# Replacements in an antibody Fv directed at a beta-galactosidase C-terminal domain-containing protein

Target sequence: MPDTSNLFHVSSVLNRQSIAQHGLDWTRMGAARGIAGSRRPEVEGIFVCRGEEEVGFFLQINNTGGPVDIWSVDGVDEGSLLDNGSGLVYLPGRIPAAGVRLVRSDVPPQLGS

Starting Fv: VH: EVQLVQSGAEVKKPGASVKVSCKASGYTSTIVPYHWVRQAPGQGLEWIGGIWLYNGFAYYRRKFQGRVTMTADTSTSTVYMELSSLRSEDTAVYYCAREPSLSSPSPNALLYWGQGTLVTVSS VL: DVQVTQSPSSLSASVGDRVTITCRSSQSLLSATGYNELSWYLHKPGKAPQLLIYDASNRASGVPDRFSGSGSGTDFTLTISSLQPEDFATYYCLQTLETPWTFGQGTKVEIK

Co-folded model of the target and the binder:
């Protein structure tokens, strides 16, 4: 049985099909807007949430303009995560499709409020 | 241990409103949805709607649209369901339920349930 | 809306019997990531419903081995391999692929 994961990734629902087919690969996720509306990825890697508290932070700052998905992430060594300089962490690689599971879909945006 | 405790039984007349509360304790999360389900006497379970605690976004089965309002108070980990313009057909046991935390392998399931609140609508 | 229909509506059985309940959906319940959005619940009068099976085939924590779920897409089955006295109850399937979430009509399992 797979372990209960404490690592997650939050992404626009527009990336759902790509993540399901290819896993998490920052070069394939398109130009989905980053935190604060950046047109470029903030980092060359995959943002990772450590526990529900960090998921909650990403949901509060969601600037995608639409619903997001929450993915559980498996097979990632927490020691390999890098700090982006603002207290957020990312994996400077990719996570194969077998290492991700959609655990909540269509989480409504907060930005419309 | 997550527990959901609902407010007590209510007796109402047709045309009135009822507001049922559901307070969560134990490990509580603001980012998983709560749901309301009812069972009228002799009938099956009926999903009424759900609410996301962190932003208060609620969504309802169409037949209840306009008569039901779900709200949340994140400071007390409490969700509410208010049903207005009550009819005798609204006599039922009303349950709140919560989905598991994100770390659980059972997403989109109703794992935690309140004890139920009997609402009786009679003249 | 997605409709789910259970069969049978009721059945009579004895302790030790194997019981099979089916749930049929009006459309496939497979998610984009290949999980079946179908769960099974047990409900006794005066008690809250209890989750038995999630993702069509996985037992919830604390649920006895005699309960199993199977099926994919549109056709699903709950099986109780050897019915116990505490298993006389009404069983429901629930589809969670899309809102509104919809329960089956229920299957009442009664003492023969």
């Amino acid at each position: 049985m797979p372990d209960t994961s404490n690592l997650f990734h939050v992404s626009s629902v527009l990336n759902r099909q790509s993540i399901a087919q290819h896993g998490l690969d920052w070069t394939r996720m398109g130009a989905a807007r980053g935190i604060a509306g950046s047109r470029r990825p903030e980092v060359e890697g995959i943002f990772v949430c450590r526990g529900e508290e960090e998921v909650g932070f990403f949901l509060q700052i969601n600037n995608t303009g639409g619903p997001v998905d929450i993915w559980s992430v498996d097979g990632v060594d927490e020691g390999s995560l890098l700090d982006n300089g603002s207290g957020l962490v990312y994996l400077p690689g990719r996570i194969p499709a077998a290492g991700v599971r959609l655990v909540r879909s269509d989480v409504p945006p907060q930005l419309g409020s | 241990e997550v527990q959901l405790v609902q407010s007590g039984a209510e007796v109402k007349k047709p045309g009135a409103s009822v507001k049922v509360s559901c307070k969560a304790s134990g490990y509580t999360s603001t980012i998983v949805p709560y749901h309301w389900v009812r069972q009228a006497p002799g009938q099956g379970l009926e999903w009424i709607g759900g609410i996301w605690l962190y932003n208060g976004f609620a969504y309802y089965r169409r037949k209840f649209q306009g008569r039901v309002t779900m709200t949340a108070d994140t400071s007390t980990s409490t969700v509410y369901m208010e049903l207005s313009s009550l009819r005798s057909e609204d006599t039922a046991v009303y349950y709140c339920a919560r989905e598991p935390s994100l770390s659980s392998p059972s997403p989109n399931a109703l794992l935690y349930w309140g004890q139920g609140t009997l609402v009786t609508v009679s003249s | 809306d997605v409709q789910v229909t259970q069969s049978p509506s009721s059945l009579s059985a004895s302790v030790g019997d194997r019981v099979t309940i089916t749930c049929r959906s009006s459309q496939s319940l497979l998610s984009a990531t290949g999980y079946n959005e179908l769960s099974w619940y047990l409900h006794k009068p005066g008690k809250a419903p209890q989750l038995l099976i999630y993702d069509a085939s996985n037992r919830a924590s604390g649920v006895p081995d005699r309960f199993s779920g199977s099926g994919s897409g549109t056709d699903f089955t709950l099986t109780i391999s050897s019915l116990q006295p505490e298993d006389f109850a009404t069983y429901y399937c629930l589809q969670t692929l899309e809102t509104p979430w919809t329960f089956g009509q229920g299957t009442k399992v009664e003492i023969k």

The site on the target, a beta-galactosidase C-terminal domain-containing protein, included a helix bearing Glu52, Val55 and Leu59, a strand bearing Arg101 and Arg104, and a loop through Val107 and Pro108. VH reached all three, while VL lay against Arg101, Arg16, Ala20 and Trp71.

All structures and binding effects described here were calculated, and none was measured. Antibody residues are marked VH or VL and numbered sequentially along each chain; unmarked residues are the target's. Each variant was built on and compared with the baseline, the best design up to that point.

## Leucines in place of VH Trp52 and Tyr54, tyrosine in place of VH Pro107

VH Trp52 rested against Val107 and Pro108, and VH Pro107 against Arg101 and Val103. VH Tyr54 touched Leu59, Val107 and Gln110 and hydrogen-bonded to the Pro108 backbone. The triple variant underperformed in silico and gave no reliable model of the complex. Losing two aromatic rings may have mattered, but no single replacement could be blamed.

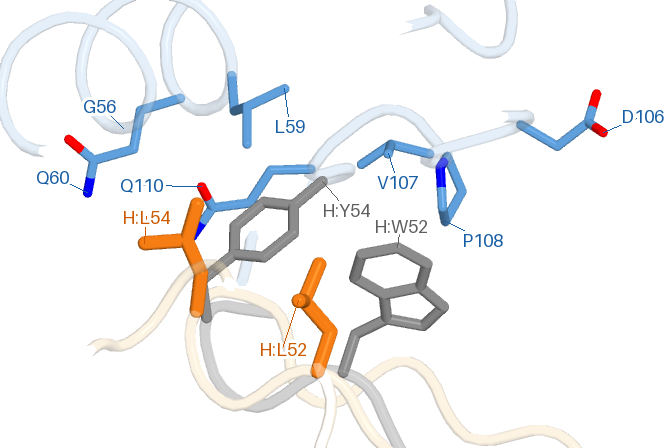
Leucines in place of VH Trp52 and Tyr54 near target Leu59, Val107 and Pro108, with old side chains gray, new ones orange and target residues blue. Throughout, dashed lines are the polar contacts of just the one model drawn; the discussion ignores those that don't recur across predictions.

## Glycine in place of VH Pro100

In CDR-H3, VH Pro100 hydrogen-bonded through its backbone to Arg104. Predicted affinity held about level with glycine, and proline was kept. The bond survived, presumably because it needed no side chain. VL Thr33 gained contact with Leu102, while VH Pro105 lost its backbone bond to Arg101.

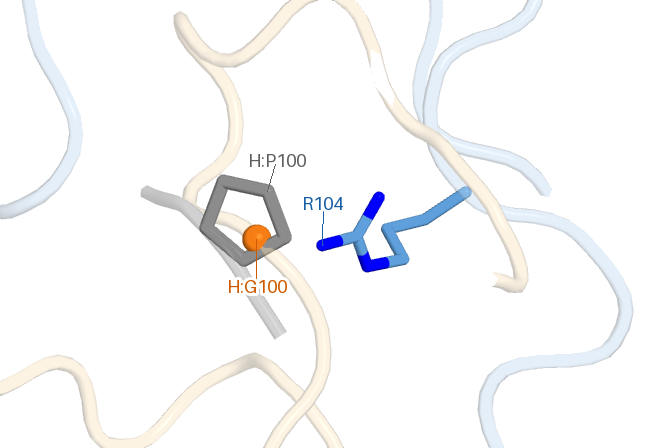
Glycine in place of VH Pro100, beside target Arg104.

## Lysine in place of VH Tyr27

VH Tyr27, in CDR-H1, made a hydrogen bond to Glu52. Lysine was expected to leave affinity much as it was and was not adopted. Despite a charge complementary to glutamate, it found no lasting partner, and VH Tyr54 lost contact with Gln110. The original bond appeared dispensable.

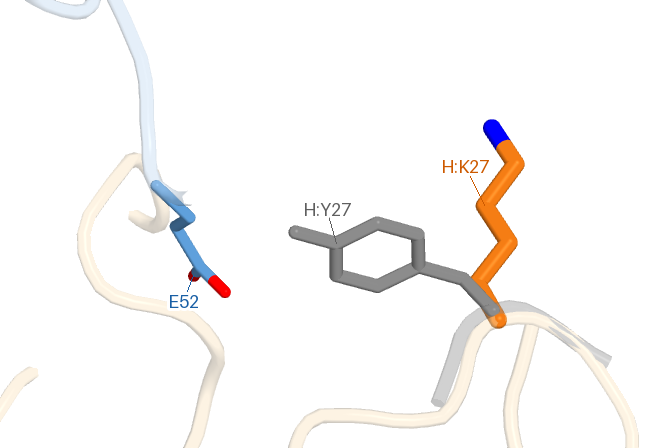
Lysine in place of VH Tyr27, with target Glu52.

## Phenylalanine in place of VH Ser103

VH Ser103, in CDR-H3, only grazed Thr4, Ser5, Phe8 and Glu52. Phenylalanine was predicted to diminish binding. The complex could not be modelled with confidence, so crowding by the ring remained a conjecture.

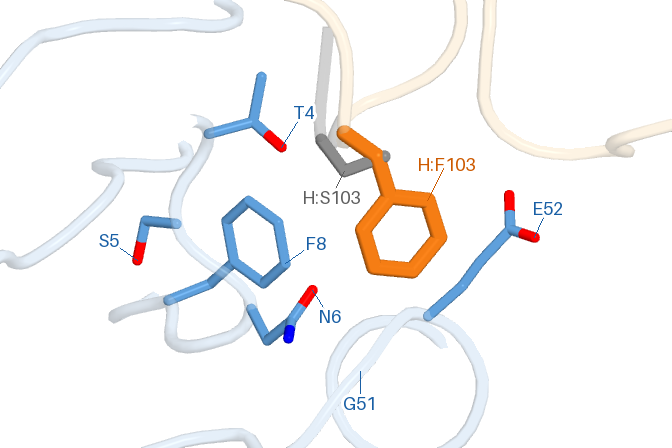
Phenylalanine in place of VH Ser103, near target Thr4, Ser5, Phe8 and Glu52.

## Tryptophan in place of VH Tyr54

From CDR-H2, VH Tyr54 bridged Leu59 on the helix and Val107, Pro108 and Gln110 on the loop. Tryptophan roughly matched it in silico, leaving the baseline unchanged. The indole touched Leu59, Gln60 and Gln110, and VH Phe57 reached Leu111, but the Val107 contact and Pro108 bond disappeared. Gains and losses probably cancelled.

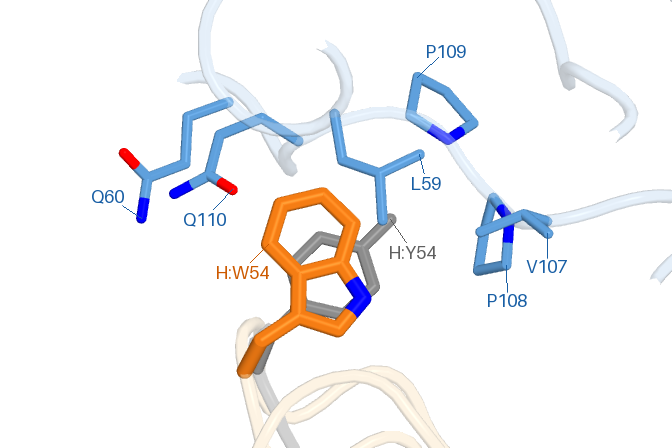
Tryptophan in place of VH Tyr54, among target Leu59, Gln60, Val107 and Gln110.

## Leucine in place of VH Pro100

The proline engaged Arg104 through its main chain. With leucine, predicted affinity fell, and no dependable binding geometry emerged. Since glycine had been tolerated, this part of CDR-H3 may have lacked room for a projecting side chain.

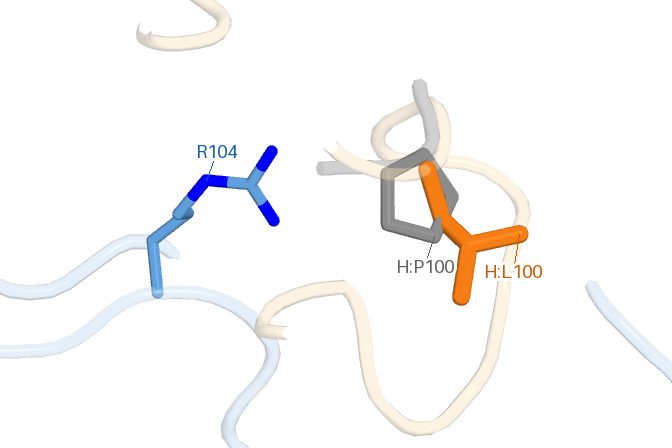
Leucine in place of VH Pro100, beside target Arg104.

## Phenylalanine in place of VH Leu102

VH Leu102, in CDR-H3, nestled among Phe8, Glu52, Val55, Ile70 and Arg104, its backbone hydrogen-bonded to Glu52. The replacement was expected to reduce affinity. Its contacts could not be established, but a largely hydrophobic pocket that fitted a branched side chain plausibly had trouble admitting a larger, flat ring.

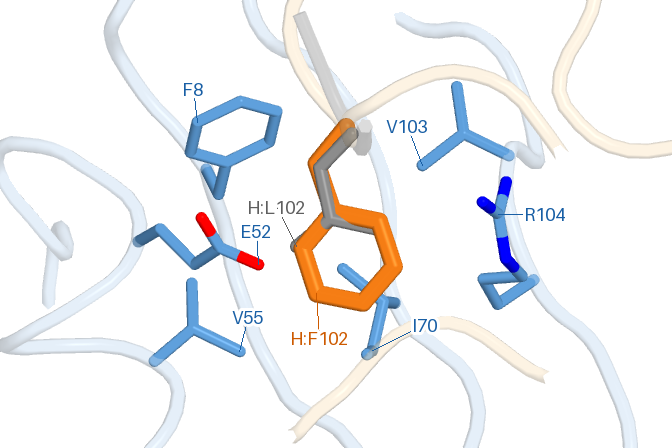
Phenylalanine in place of VH Leu102, amid target Phe8, Glu52, Val55 and Ile70.

## Asparagine in place of VH Pro100, tyrosine in place of VH Ser104, isoleucine in place of VL Tyr35

VH Pro100 bonded to Arg104, VH Ser104 brushed Thr4, and VL Tyr35, in CDR-L1, lay against Arg101. Together the replacements were predicted to diminish binding, and the model was too uncertain to read. Added bulk in CDR-H3 or loss of the aromatic face beside Arg101 could have been responsible.

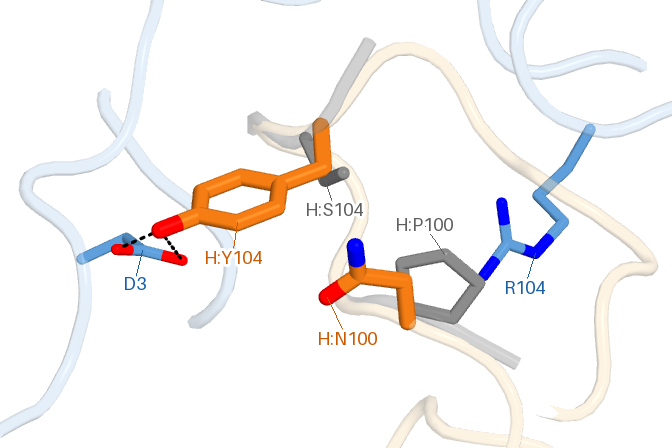
Tyrosine in place of VH Ser104 and asparagine in place of VH Pro100, with target Asp3 and Arg104.

## Aspartate in place of VH Ser103

The serine skimmed Thr4, Ser5, Phe8 and Glu52. Predicted affinity hardly moved with aspartate, which was not retained. It made the same faint contacts, while VL Thr33 parted from Ala20. Set beside phenylalanine, this suggested that the position tolerated charge more readily than bulk.

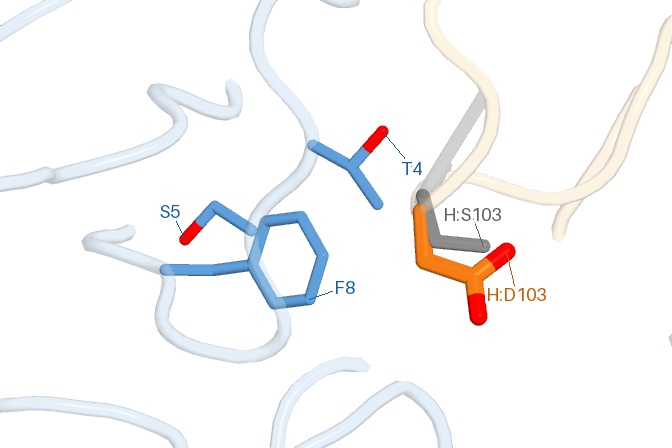
Aspartate in place of VH Ser103, near target Thr4, Ser5 and Phe8.

## Phenylalanine in place of VH Tyr54

This replacement removed only the hydroxyl of the tyrosine that touched Leu59, Val107 and Gln110 and bonded to the Pro108 backbone. It was predicted to boost binding, and the variant became the baseline.

The ring kept Leu59 and Val107, and neighbouring VH Asn55 took over the bond to Pro108. The ring's contact with Gln110 lapsed, as did that of VL Thr33 with Ala20. A compact, wholly nonpolar ring may have suited its two aliphatic partners better than tyrosine or tryptophan, with the asparagine satisfying the backbone.

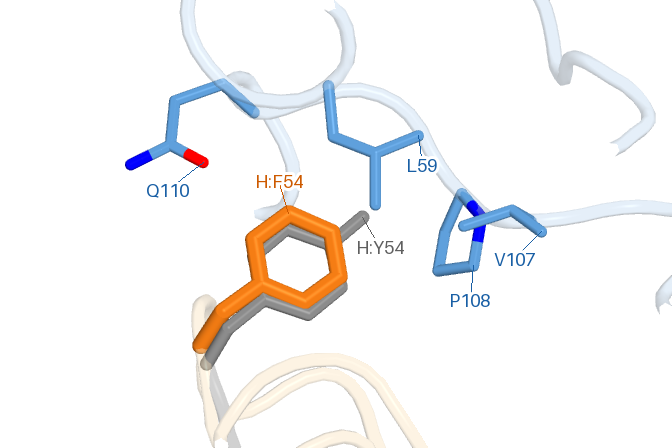
Phenylalanine in place of VH Tyr54, with target Leu59, Val107, Pro108 and Gln110.

## Serine in place of VH Ile31

VH Ile31, in CDR-H1, covered Glu52, Val55 and Leu59 on one face of the helix. Predicted affinity fell steeply with serine. It made only glancing contact with these residues, Gly56 and Ile70, probably being too small and polar to bury the patch. VL Thr33 regained Ala20 but lost two interactions present in the baseline, a contact with Arg101 and a hydrogen bond to the Leu102 backbone.

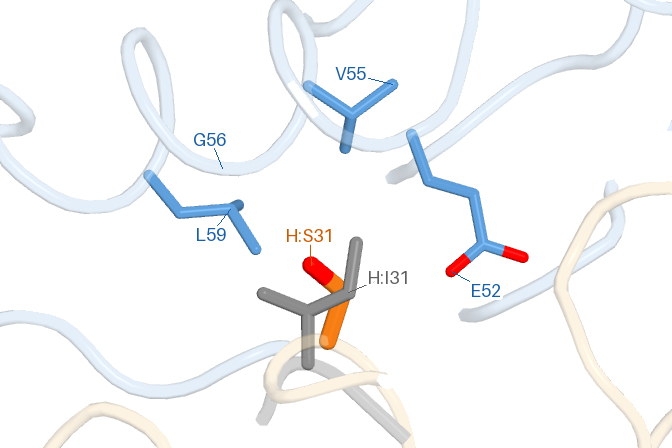
Serine in place of VH Ile31, facing target Glu52, Val55, Gly56 and Leu59.

## Tyrosine in place of VL Glu37

VL Glu37, in CDR-L1, was just within reach of Arg101. The tyrosine variant underperformed in silico. The new residue merely brushed Leu102, and both VH Pro107 and VL Thr33 came away from Arg101. VL Thr33 also exchanged its Leu102 bond for contact with Ala20. The bulky ring may have displaced its neighbours.

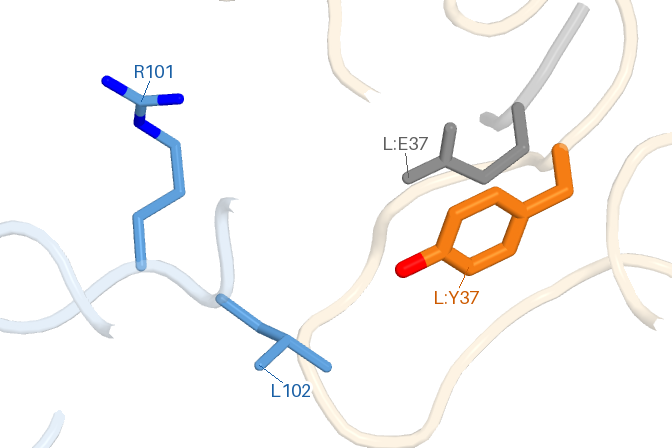
Tyrosine in place of VL Glu37, near target Arg101 and Leu102.

## Asparagine in place of VL Ser31

VL Ser31, also in CDR-L1, had no persistent contact with the target. Asparagine was expected to enhance affinity and was carried forward. It touched Leu102 lightly. The longer amide may have brought a hydrogen-bonding group within range of the strand, although so faint a contact did not fully explain the gain.

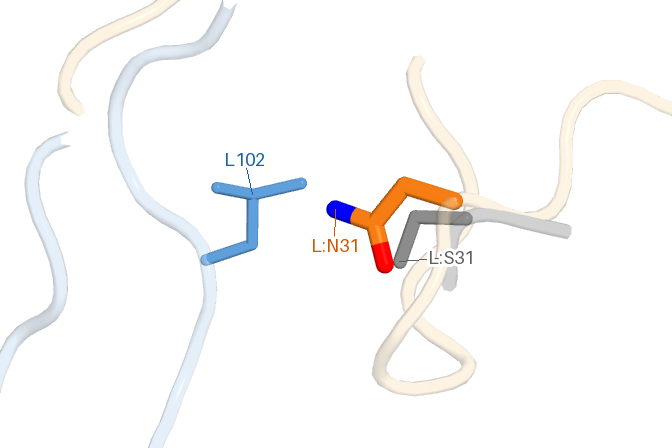
Asparagine in place of VL Ser31, beside target Leu102.

## Glycine in place of VH Pro100, on the updated baseline

By now VH Pro100 only grazed Arg104. Glycine again made little difference to predicted affinity, and the baseline stood. The backbone bond to Arg104 returned, VH Ser103 bonded to Asn6, and VH Pro105 met Thr4. VH Glu99 no longer pressed against Arg104, which perhaps offset these additions.

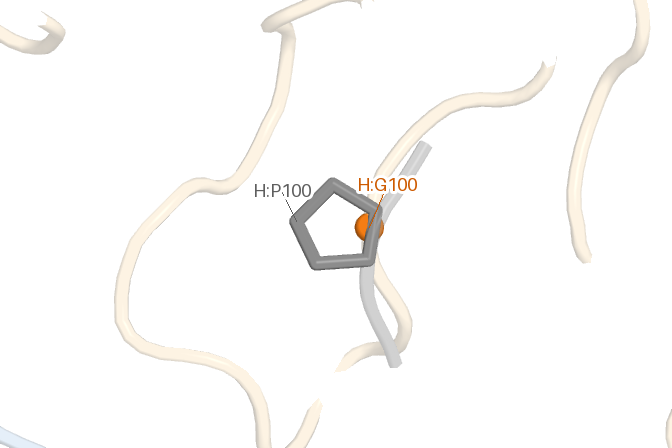
Glycine in place of VH Pro100, with no target residue near enough to show.

## Proline in place of VH Leu53, glycine in place of VH Pro100, leucine in place of VL Glu37

In the baseline, neither VH Leu53 of CDR-H2 nor VL Glu37 consistently touched the target, and VH Pro100 lay at the fringe of Arg104. The variant outperformed the baseline in silico, and all three replacements were kept.

VH Gly100 bonded through its backbone to Arg104, while the other two new residues stayed clear of the target. VH Ile31 gained contact with Gly56, VH Pro33 met Arg104, and VH Ser101 hydrogen-bonded to Glu52, although VH Glu99 lost its close packing with Arg104. These shifts suggested an indirect effect on loop shape. Glycine alone had been neutral, and the gain could be assigned only to the combination.

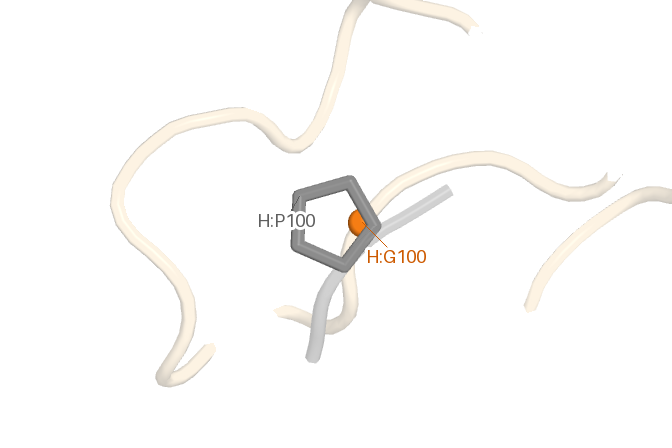
Glycine in place of VH Pro100 in the triple variant, with no target residue close enough to appear.

## Tyrosine in place of VH Phe57

VH Phe57, in CDR-H2, leaned on Pro108 and Leu111. Binding was predicted to be about the same with tyrosine, so phenylalanine stayed. The ring kept Pro108 but lost Leu111, apparently a minor contact, and the hydroxyl formed no bond to the target.

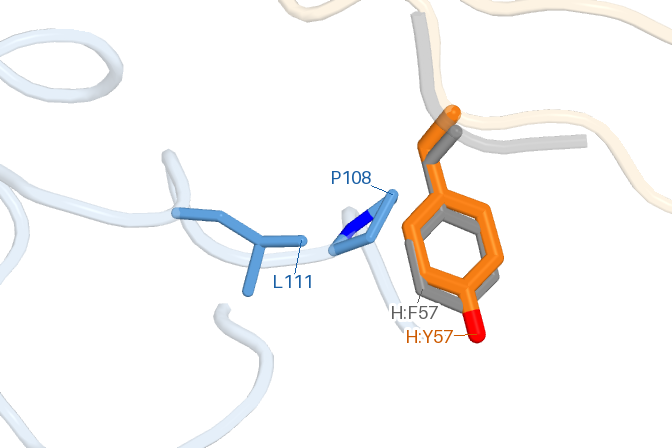
Tyrosine in place of VH Phe57, with target Pro108 and Leu111.

## The resulting Fv

Best design overall: VH: EVQLVQSGAEVKKPGASVKVSCKASGYTSTIVPYHWVRQAPGQGLEWIGGIWPFNGFAYYRRKFQGRVTMTADTSTSTVYMELSSLRSEDTAVYYCAREGSLSSPSPNALLYWGQGTLVTVSS VL: DVQVTQSPSSLSASVGDRVTITCRSSQSLLNATGYNLLSWYLHKPGKAPQLLIYDASNRASGVPDRFSGSGSGTDFTLTISSLQPEDFATYYCLQTLETPWTFGQGTKVEIK

This Fv carried VH Pro53, Phe54 and Gly100 together with VL Asn31 and Leu37, and it far outperformed the starting design in silico. In its confidently modelled interface, VL Asn31 and VL Thr33 both hydrogen-bonded to the Leu102 backbone.

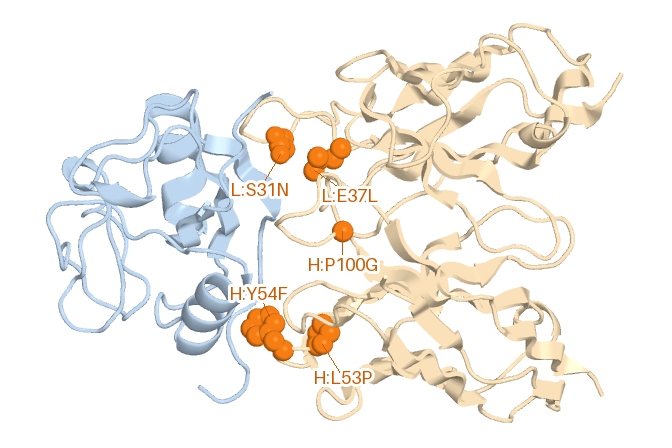
The whole final complex, with the target pale blue, the Fv pale orange and side chains that differ from the start as orange spheres.

## What the target asks of a binder

The predictions favored closely fitted nonpolar side chains around the helix: isoleucine at VH 31, leucine at VH 102 and phenylalanine at VH 54. Aromatic rings at VH 52 and VH 57 covered the loop around Pro108.

Along the strand, the favored design paired VH Glu99 with Arg104 and VL Asp55 with Arg101 in salt bridges, although neither acid was varied, and set VL Tyr35 against Arg101. Small polar side chains, including asparagines at VL 31 and VH 55, bonded to the target's backbone. VH Tyr27, Ser29 and Ser101 bonded to Glu52, though the tyrosine appeared replaceable.

The predictions weighed most heavily against a small polar residue at VH 31. They also disfavored phenylalanine at VH 102 or VH 103 and tyrosine at VL 37, and preferred proline or glycine to leucine at VH 100.